A minibinder against a PIN family toxin

A binder at this site on the PIN family toxin component of a toxin-antitoxin system, from a Betaproteobacteria bacterium, faces three kinds of surface at once: a cluster of aspartates, a patch of aromatic and aliphatic side chains, and a basic edge beside that patch. Covering nonpolar groups releases water, while covering charged ones costs their hydration, so the problem is to match shape and charge together.

The target sequence is: MPARQPIVLDCNCWLDLLVFRDPCVEALRALLERGEVIVAICSGMRQELIQVLSRPWIHKRCDPDAVIQDYDRLSSMQTTPHSKAMSLACSDPDDQVFLDLALEARASHLISKDRQLLKLARKSLAQYQLEILSQASPRFQHLCMTWQASSVPKAP

The starting design, a helical minibinder of 86 residues, is: GEEILEEARKFMSEEDIRDFREGMRMMLRRKAKSLGRRVLTEREMEEVQARVLDFLGLPELFRPVRDLAIEIWREVNREIEEEAAQ

Folding the sequences together gives this model.
């Protein structure tokens, strides 16, 4: 199989995968477990997940160390993106890191339900070949099926 | 109010009530952020309630739980409106 560009997931998508086990990301979870999709992260994203897992209502209902181990195992750590250099600007500064990382890692996709990121989808695709889309969209389900089909061995 | 809490205590520990409130608040605020920081509809609140109850292992069909969820939803929407006015 040819090497794939990484993708980037926002924090809510990671929570859907690792904590809440949302059905919309079940196909993505399987692909990650098989190593067929590469997900880029940076240290700030990891720190945000640690903070979320420390909330008592979550902490007592999961194994936070195991969640972080899965996060690290299923992702590829990149250097912190240089926020000034590559600007598509998101109006929500909390989300700028995902966009910056996706651009610096030359990611093919940024997965987020956040409307302020989704508003940038046309410009992002046109200028950087980065597709921004929601894990809840039919397009995302199709994309996972495409990724899954490319991983299945074909007869010679 | 206090009447809602008294009814909820018949079915939920104080810890369950705290966890439900914190979970609802966090998830409602994250939902609102993803929608562009707008107030949330009752249907959107119900979706969040179902997810939080499922995660906490708490049953959905208790009326006092729904009354708590509505109280929290109104608080969060008020906060969102106040933040938009600043």
């Amino acid at each position: 199989m040819p090497a794939r560009q990484p993708i980037v997931l926002d924090c809510n998508c990671w929570l859907d995968l690792l904590v809440f086990r949302d059905p919309c990301v079940e196909a993505l979870r399987a692909l990650l477990e098989r190593g067929e999709v590469i997900v880029a992260i940076c240290s700030g994203m990891r720190q945000e997940l640690i903070q979320v897992l420390s909330r008592p209502w979550i902490h007592k209902r999961c194994d936070p160390d195991a969640v972080i181990q899965d996060y690290d195992r299923l992702s590829s750590m990149q250097t912190t993106p240089h926020s000034k250099a590559m600007s598509l600007a998101c109006s929500d500064p909390d989300d700028q890191v995902f966009l910056d990382l996706a651009l610096e890692a030359r990611a093919s996709h940024l997965i987020s339900k956040d409307r302020q990121l989704l508003k940038l989808a046309r410009k992002s695709l046109a200028q950087y070949q980065l597709e921004i889309l929601s894990q809840a969209s039919p397009r995302f389900q199709h994309l996972c099926m495409t990724w899954q089909a490319s991983s299945v061995p074909k007869a010679p | 109010g206090e009447e809602i809490l008294e009814e909820a205590r018949k079915f939920m520990s104080e810890e369950d009530i705290r966890d439900f409130r914190e979970g609802m608040r966090m998830m409602l605020r994250r939902k609102a952020k993803s929608l562009g920081r707008r107030v949330l509809t009752e249907r959107e609140m119900e979706e969040v309630q179902a997810r939080v109850l499922d995660f906490l292992g708490l049953p959905e069909l208790f009326r006092p739980v729904r009354d708590l969820a509505i109280e929290i939803w109104r608080e969060v929407n008020r906060e969102i409106e106040e933040e938009a006015a600043q």

Nothing here is measured in a laboratory; every structure and every effect comes from computation. Each candidate is compared with the parent sequence, meaning the best design up to that point.

The first candidate changes binder Lys33 to Tyr. The lysine, in the second helix, forms salt bridges with target Asp92, Asp95 and Asp114. The change is predicted to be severely damaging and is dropped. No reliable bound arrangement emerges, so new contacts cannot be described, but a neutral ring is probably a poor substitute for a cation among carboxylates.

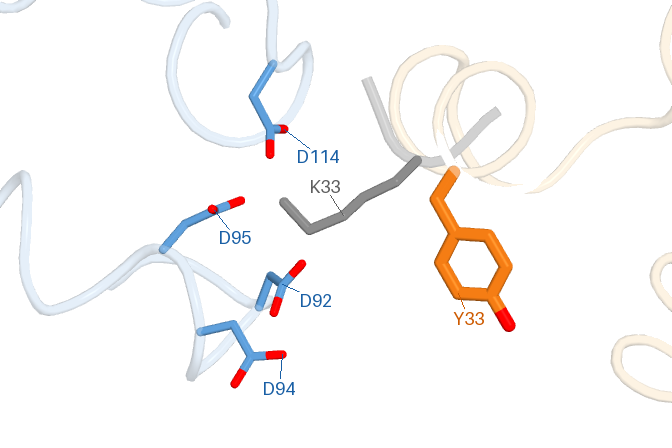
Binder Lys33 to Tyr near target Asp92, Asp94, Asp95 and Asp114, with the old side chain gray, the new one orange and target residues blue. Throughout, dashed lines are the polar contacts of just the one model drawn; the text goes by what most predictions agree on, which may be fewer bonds.

Changing Lys33 to Ser puts a small polar group in place of the same three-way salt bridge. This candidate is expected to be a much weaker binder, again without a trustworthy placement on the target. Since small and large replacements both suffer, lost charge is a likelier cause than crowding. Lysine stays.

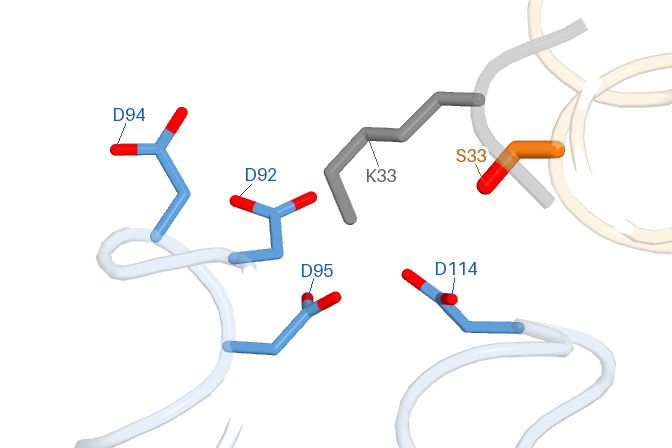
Binder Lys33 to Ser near target Asp92, Asp94, Asp95 and Asp114.

Also in the second helix, Met26 to Trp replaces a flexible side chain lying against target Arg55, Trp57 and Ile58. The change is predicted to be highly advantageous, and the candidate becomes the parent sequence. The indole keeps target Arg55 and Trp57, leaves Ile58, and reaches Leu15, Phe20 and Val52. A broad, rigid ring plausibly covers this nonpolar patch better, enough to outweigh losses elsewhere, including the salt bridge from binder Asp16 to target Arg61.

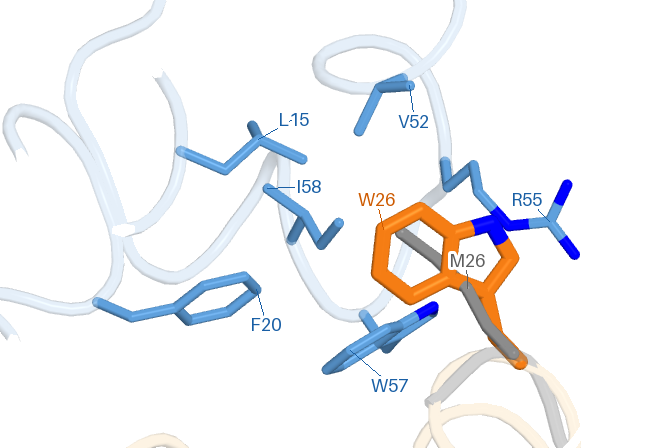
Binder Met26 to Trp with target Leu15, Phe20, Val52, Arg55, Trp57 and Ile58.

In the binder's third helix, Phe55 to Leu alters a residue that nestles against target Val19, Phe20, Trp57, Ile58 and Arg61. A much weaker binder is expected, and the change is discarded. The modelled complex is too uncertain to inspect, though leucine may lack the reach and flat face needed to span these residues.

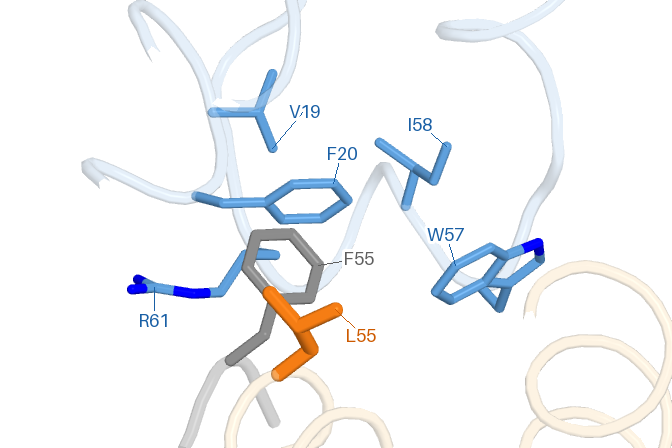
Binder Phe55 to Leu with target Val19, Phe20, Trp57, Ile58 and Arg61.

Next door, Leu56 to Ile moves the branch point of a side chain resting on target Arg61. This is predicted to be tolerated, with no clear gain, so the parent sequence is kept. Isoleucine rests on the same arginine, while binder Asp19 adds contact with target Lys60 and binder Trp26 with target Ile58. Either isomer seems able to cover the arginine's hydrocarbon stem.

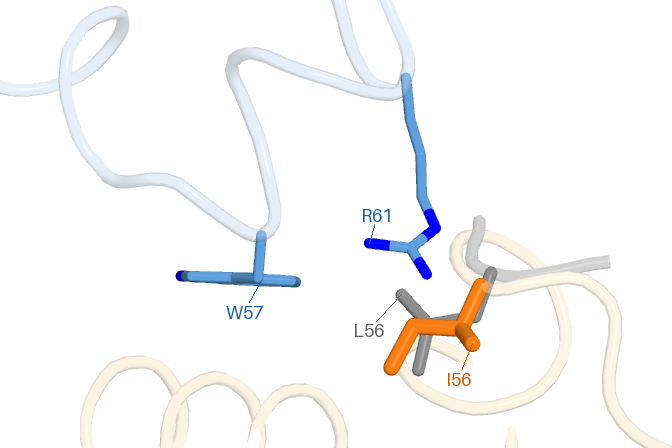
Binder Leu56 to Ile with target Trp57 and Arg61.

Asp19 to Trp concerns a second-helix residue that touches target Trp57 and Arg61 and forms salt bridges with Lys60 and Arg61. The change is predicted to be damaging and is not retained. The indole lies against target Pro56, Trp57 and Lys60, but both salt bridges vanish. Added nonpolar contact apparently does not repay the loss of charge pairing.

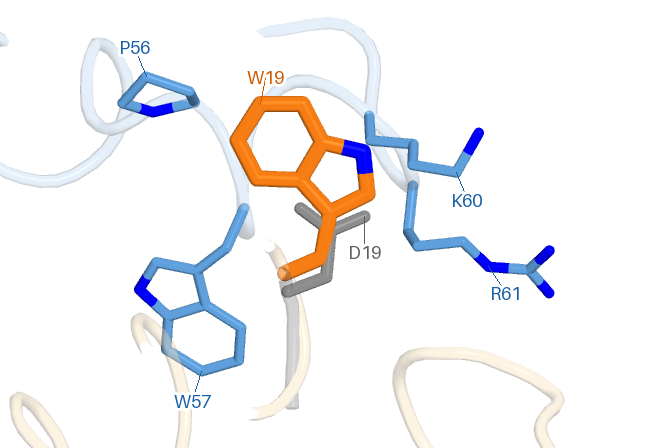
Binder Asp19 to Trp with target Pro56, Trp57, Lys60 and Arg61.

One candidate combines Trp26 to Tyr with Leu56 to Met. The tryptophan covers target Leu15, Phe20, Val52, Arg55 and Trp57, and the leucine meets target Arg61. Together the changes are predicted to be advantageous, and both enter the parent sequence. Tyr26 touches only target Arg55 and Trp57, while Met56 stays on Arg61. Binder Asp16 regains its salt bridge to that arginine, and binder Asp19 settles against target Lys60. A better fit along the basic edge may contribute, but neither change can be credited alone.

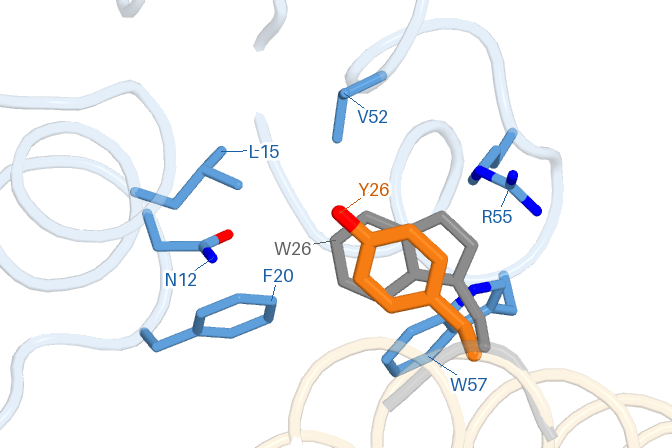
Binder Trp26 to Tyr with target Asn12, Leu15, Phe20, Val52, Arg55 and Trp57.

Another pairs Lys33 to Arg, at the residue bridging the target aspartates, with Phe55 to Gln, at the ring spanning the nonpolar patch. The candidate is expected to be a much weaker binder and is set aside. Arg33 pairs with target Asp92, Asp94 and Asp95, giving up Asp114. Gln55 touches target Phe20 and Trp57 and hydrogen bonds to the Phe20 backbone, but leaves Val19, Ile58 and Arg61. Binder Glu15 and Asp16 also lose their salt bridges to the basic edge. Loss of the ring could account for the result, so arginine's own effect remains unknown.

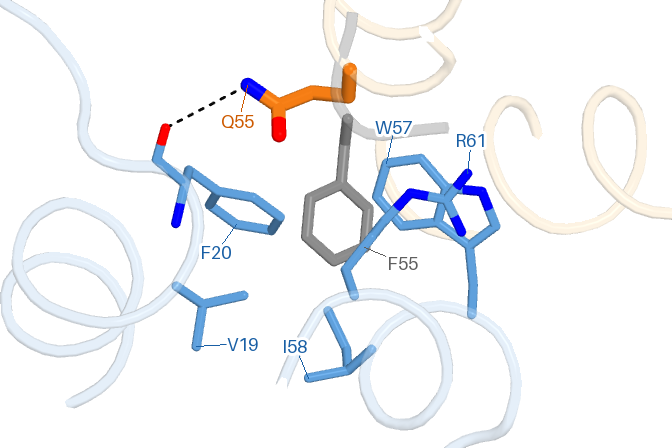
Binder Phe55 to Gln with target Val19, Phe20, Trp57, Ile58 and Arg61.

Asp19 to Trp recurs in the parent sequence carrying Tyr26 and Met56, where the aspartate lies against target Trp57, Lys60 and Arg61 and pairs with both cations. Here it is predicted to be severely damaging, and aspartate stays. The indole again meets target Pro56, Trp57 and Lys60. Target Arg61 also loses its salt bridge with binder Asp16 and its packing with Met56, despite a new backbone hydrogen bond from that residue, which may explain the steeper cost.

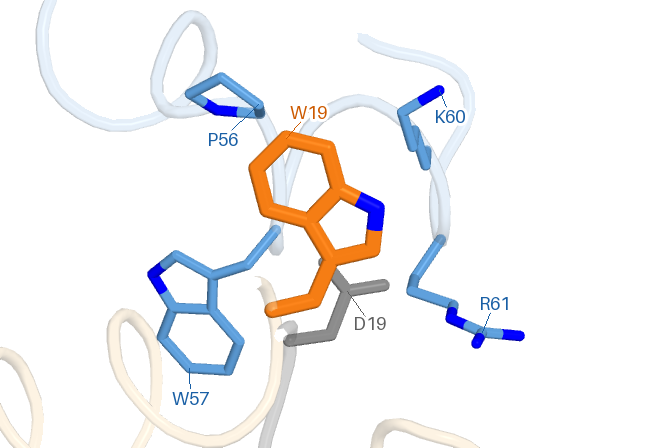
Binder Asp19 to Trp with target Pro56, Trp57, Lys60 and Arg61.

Asp19 to Phe places a smaller ring at the same point between target Lys60 and Arg61. The result is expected to be a weaker binder, and it is not carried forward. Phenylalanine touches the same three target residues as tryptophan, and Arg61 again parts from the side chains of binder Asp16 and Met56. Ring size may influence the cost, but the shared defect is probably the missing carboxylate.

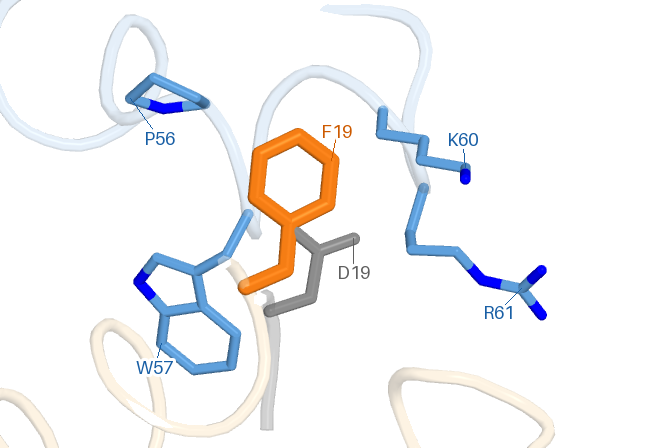
Binder Asp19 to Phe with target Pro56, Trp57, Lys60 and Arg61.

Leu68 to Tyr falls in the binder's fifth helix, at a residue with no persistent contact with the target. It is predicted to be advantageous and joins the parent sequence. The tyrosine makes no lasting target contact either, and the salt bridge from binder Asp16 to target Arg61 disappears. The contacts do not explain the gain; an effect on the binder's own fold is possible.

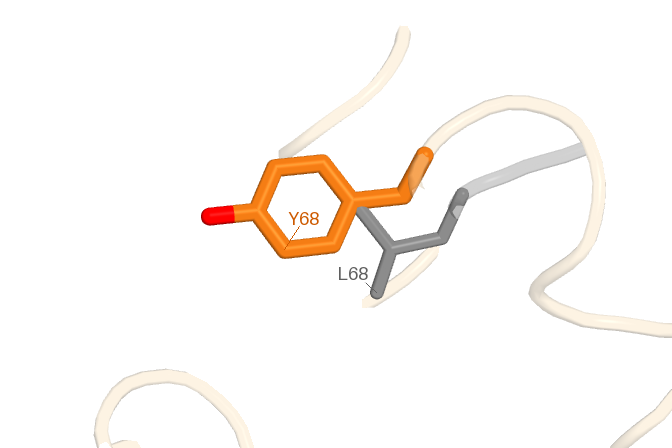
Binder Leu68 to Tyr, with no target residue close enough to be drawn.

Asp19 to Gln comes together with Gly23 to Val. The aspartate pairs with target Lys60 and Arg61, and the glycine, one helical turn along, only grazes target Trp57. This combination is predicted to be severely damaging, so neither change is kept. Gln19 touches target Trp57 and Lys60 and hydrogen bonds to the Trp57 backbone, but forms no salt bridge. Val23 presses on Trp57, while binder Met27, Phe55 and Met56 lose contact with target Trp57, Ile58 and Arg61, respectively. Lost charge and added bulk may both matter.

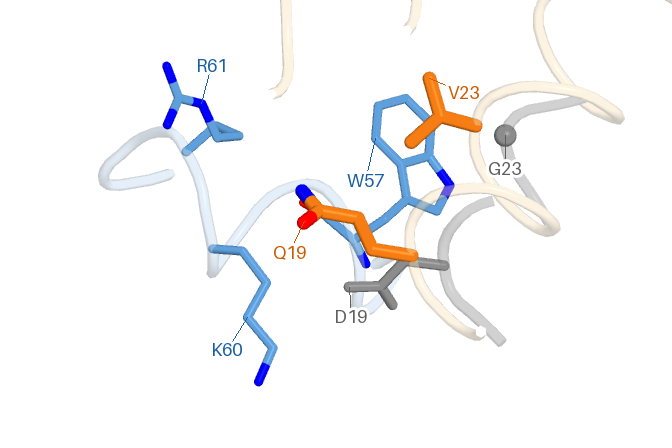
Binder Asp19 to Gln and Gly23 to Val with target Trp57, Lys60 and Arg61.

Phe55 to Leu returns in the current parent sequence, whose ring still spans target Val19, Phe20, Trp57, Ile58 and Arg61. Once more a much weaker binder is expected, and phenylalanine remains. Leucine reaches only target Phe20 and Trp57, and the salt bridges from binder Glu15 to target Lys60 and from binder Arg51 to target Asp16 are lost. Nonpolar character alone seems insufficient here.

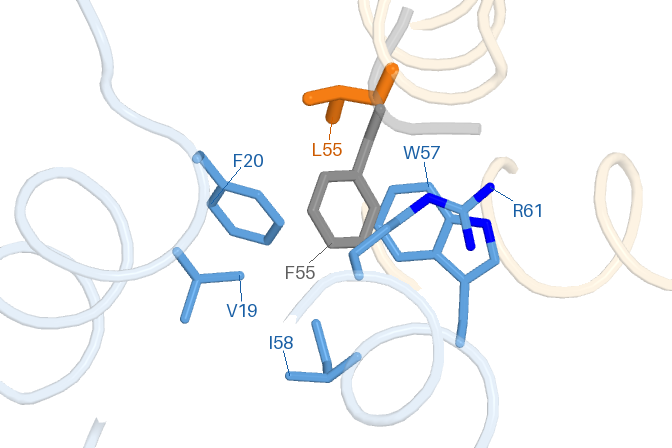
Binder Phe55 to Leu with target Val19, Phe20, Trp57, Ile58 and Arg61.

Phe55 to Asp exchanges the same ring for a short, charged side chain. The change is predicted to be damaging and is left out. Aspartate touches only target Trp57, and binder Met27 slips away from target Phe20. Reduced coverage of the patch fits every replacement at this position, although the contacts do not explain why aspartate costs less than leucine.

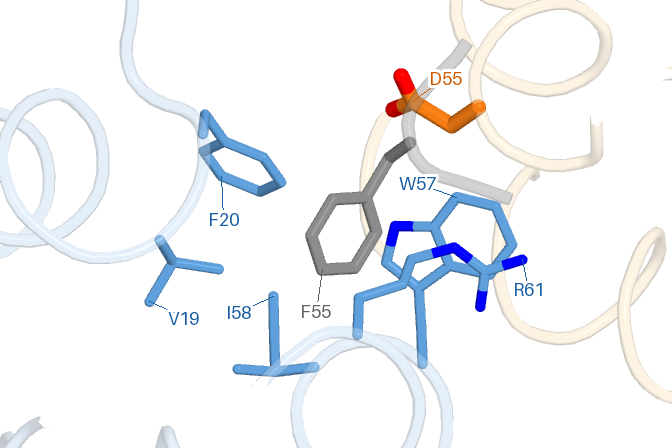
Binder Phe55 to Asp with target Val19, Phe20, Trp57, Ile58 and Arg61.

Lys33 to Asn puts a neutral amide where the lysine bridges target Asp92, Asp95 and Asp114. This candidate is expected to be a weaker binder, and the parent sequence stands. Asparagine just brushes target Asp114, and binder Arg37 loses its salt bridge to target Asp92. As with tyrosine and serine, the missing positive charge is the likely cause.

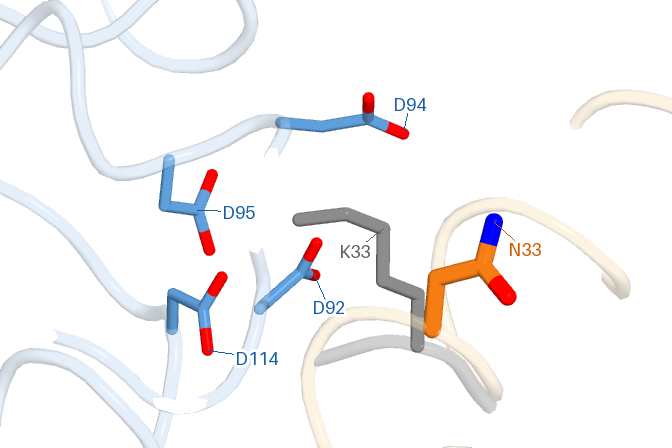
Binder Lys33 to Asn near target Asp92, Asp94, Asp95 and Asp114.

The best design overall carries Met26 to Tyr, Leu56 to Met and Leu68 to Tyr. It is expected to be a much stronger binder than the starting design, and its interface is modelled with confidence.

Its sequence is: GEEILEEARKFMSEEDIRDFREGMRYMLRRKAKSLGRRVLTEREMEEVQARVLDFMGLPELFRPVRDYAIEIWREVNREIEEEAAQ

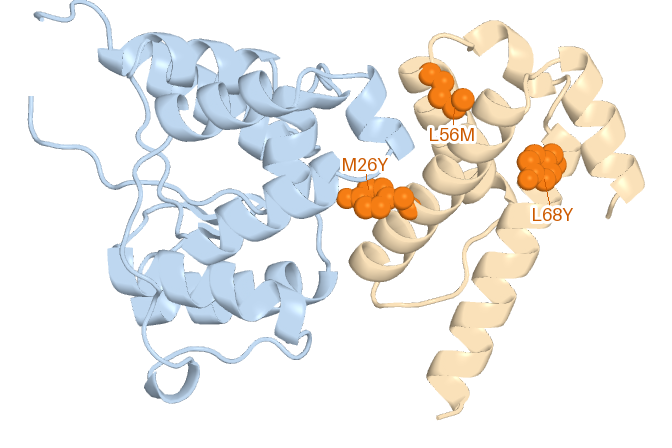
The final complex, with the target pale blue, the binder pale orange and side chains that differ from the start as orange spheres.

For this target, the predictions favor a binder that answers each surface in kind. Binder position 33 calls for a long cation, with lysine the supported choice, facing target Asp92, Asp95 and Asp114. Position 19 calls for a carboxylate between target Lys60 and Arg61. On the nonpolar patch, the predictions favor phenylalanine at binder position 55 and an aromatic ring at 26, against target Arg55 and Trp57. Position 56 accepts several nonpolar side chains beside target Arg61, and tyrosine at 68 is favored for reasons the interface does not reveal. Binder Glu15, Arg30, Arg37 and Arg51 supply further salt bridges, though their importance is untested. The changes to avoid are those that neutralize position 19 or 33 or remove the ring at 55, even when the replacement offers fresh packing or a new hydrogen bond.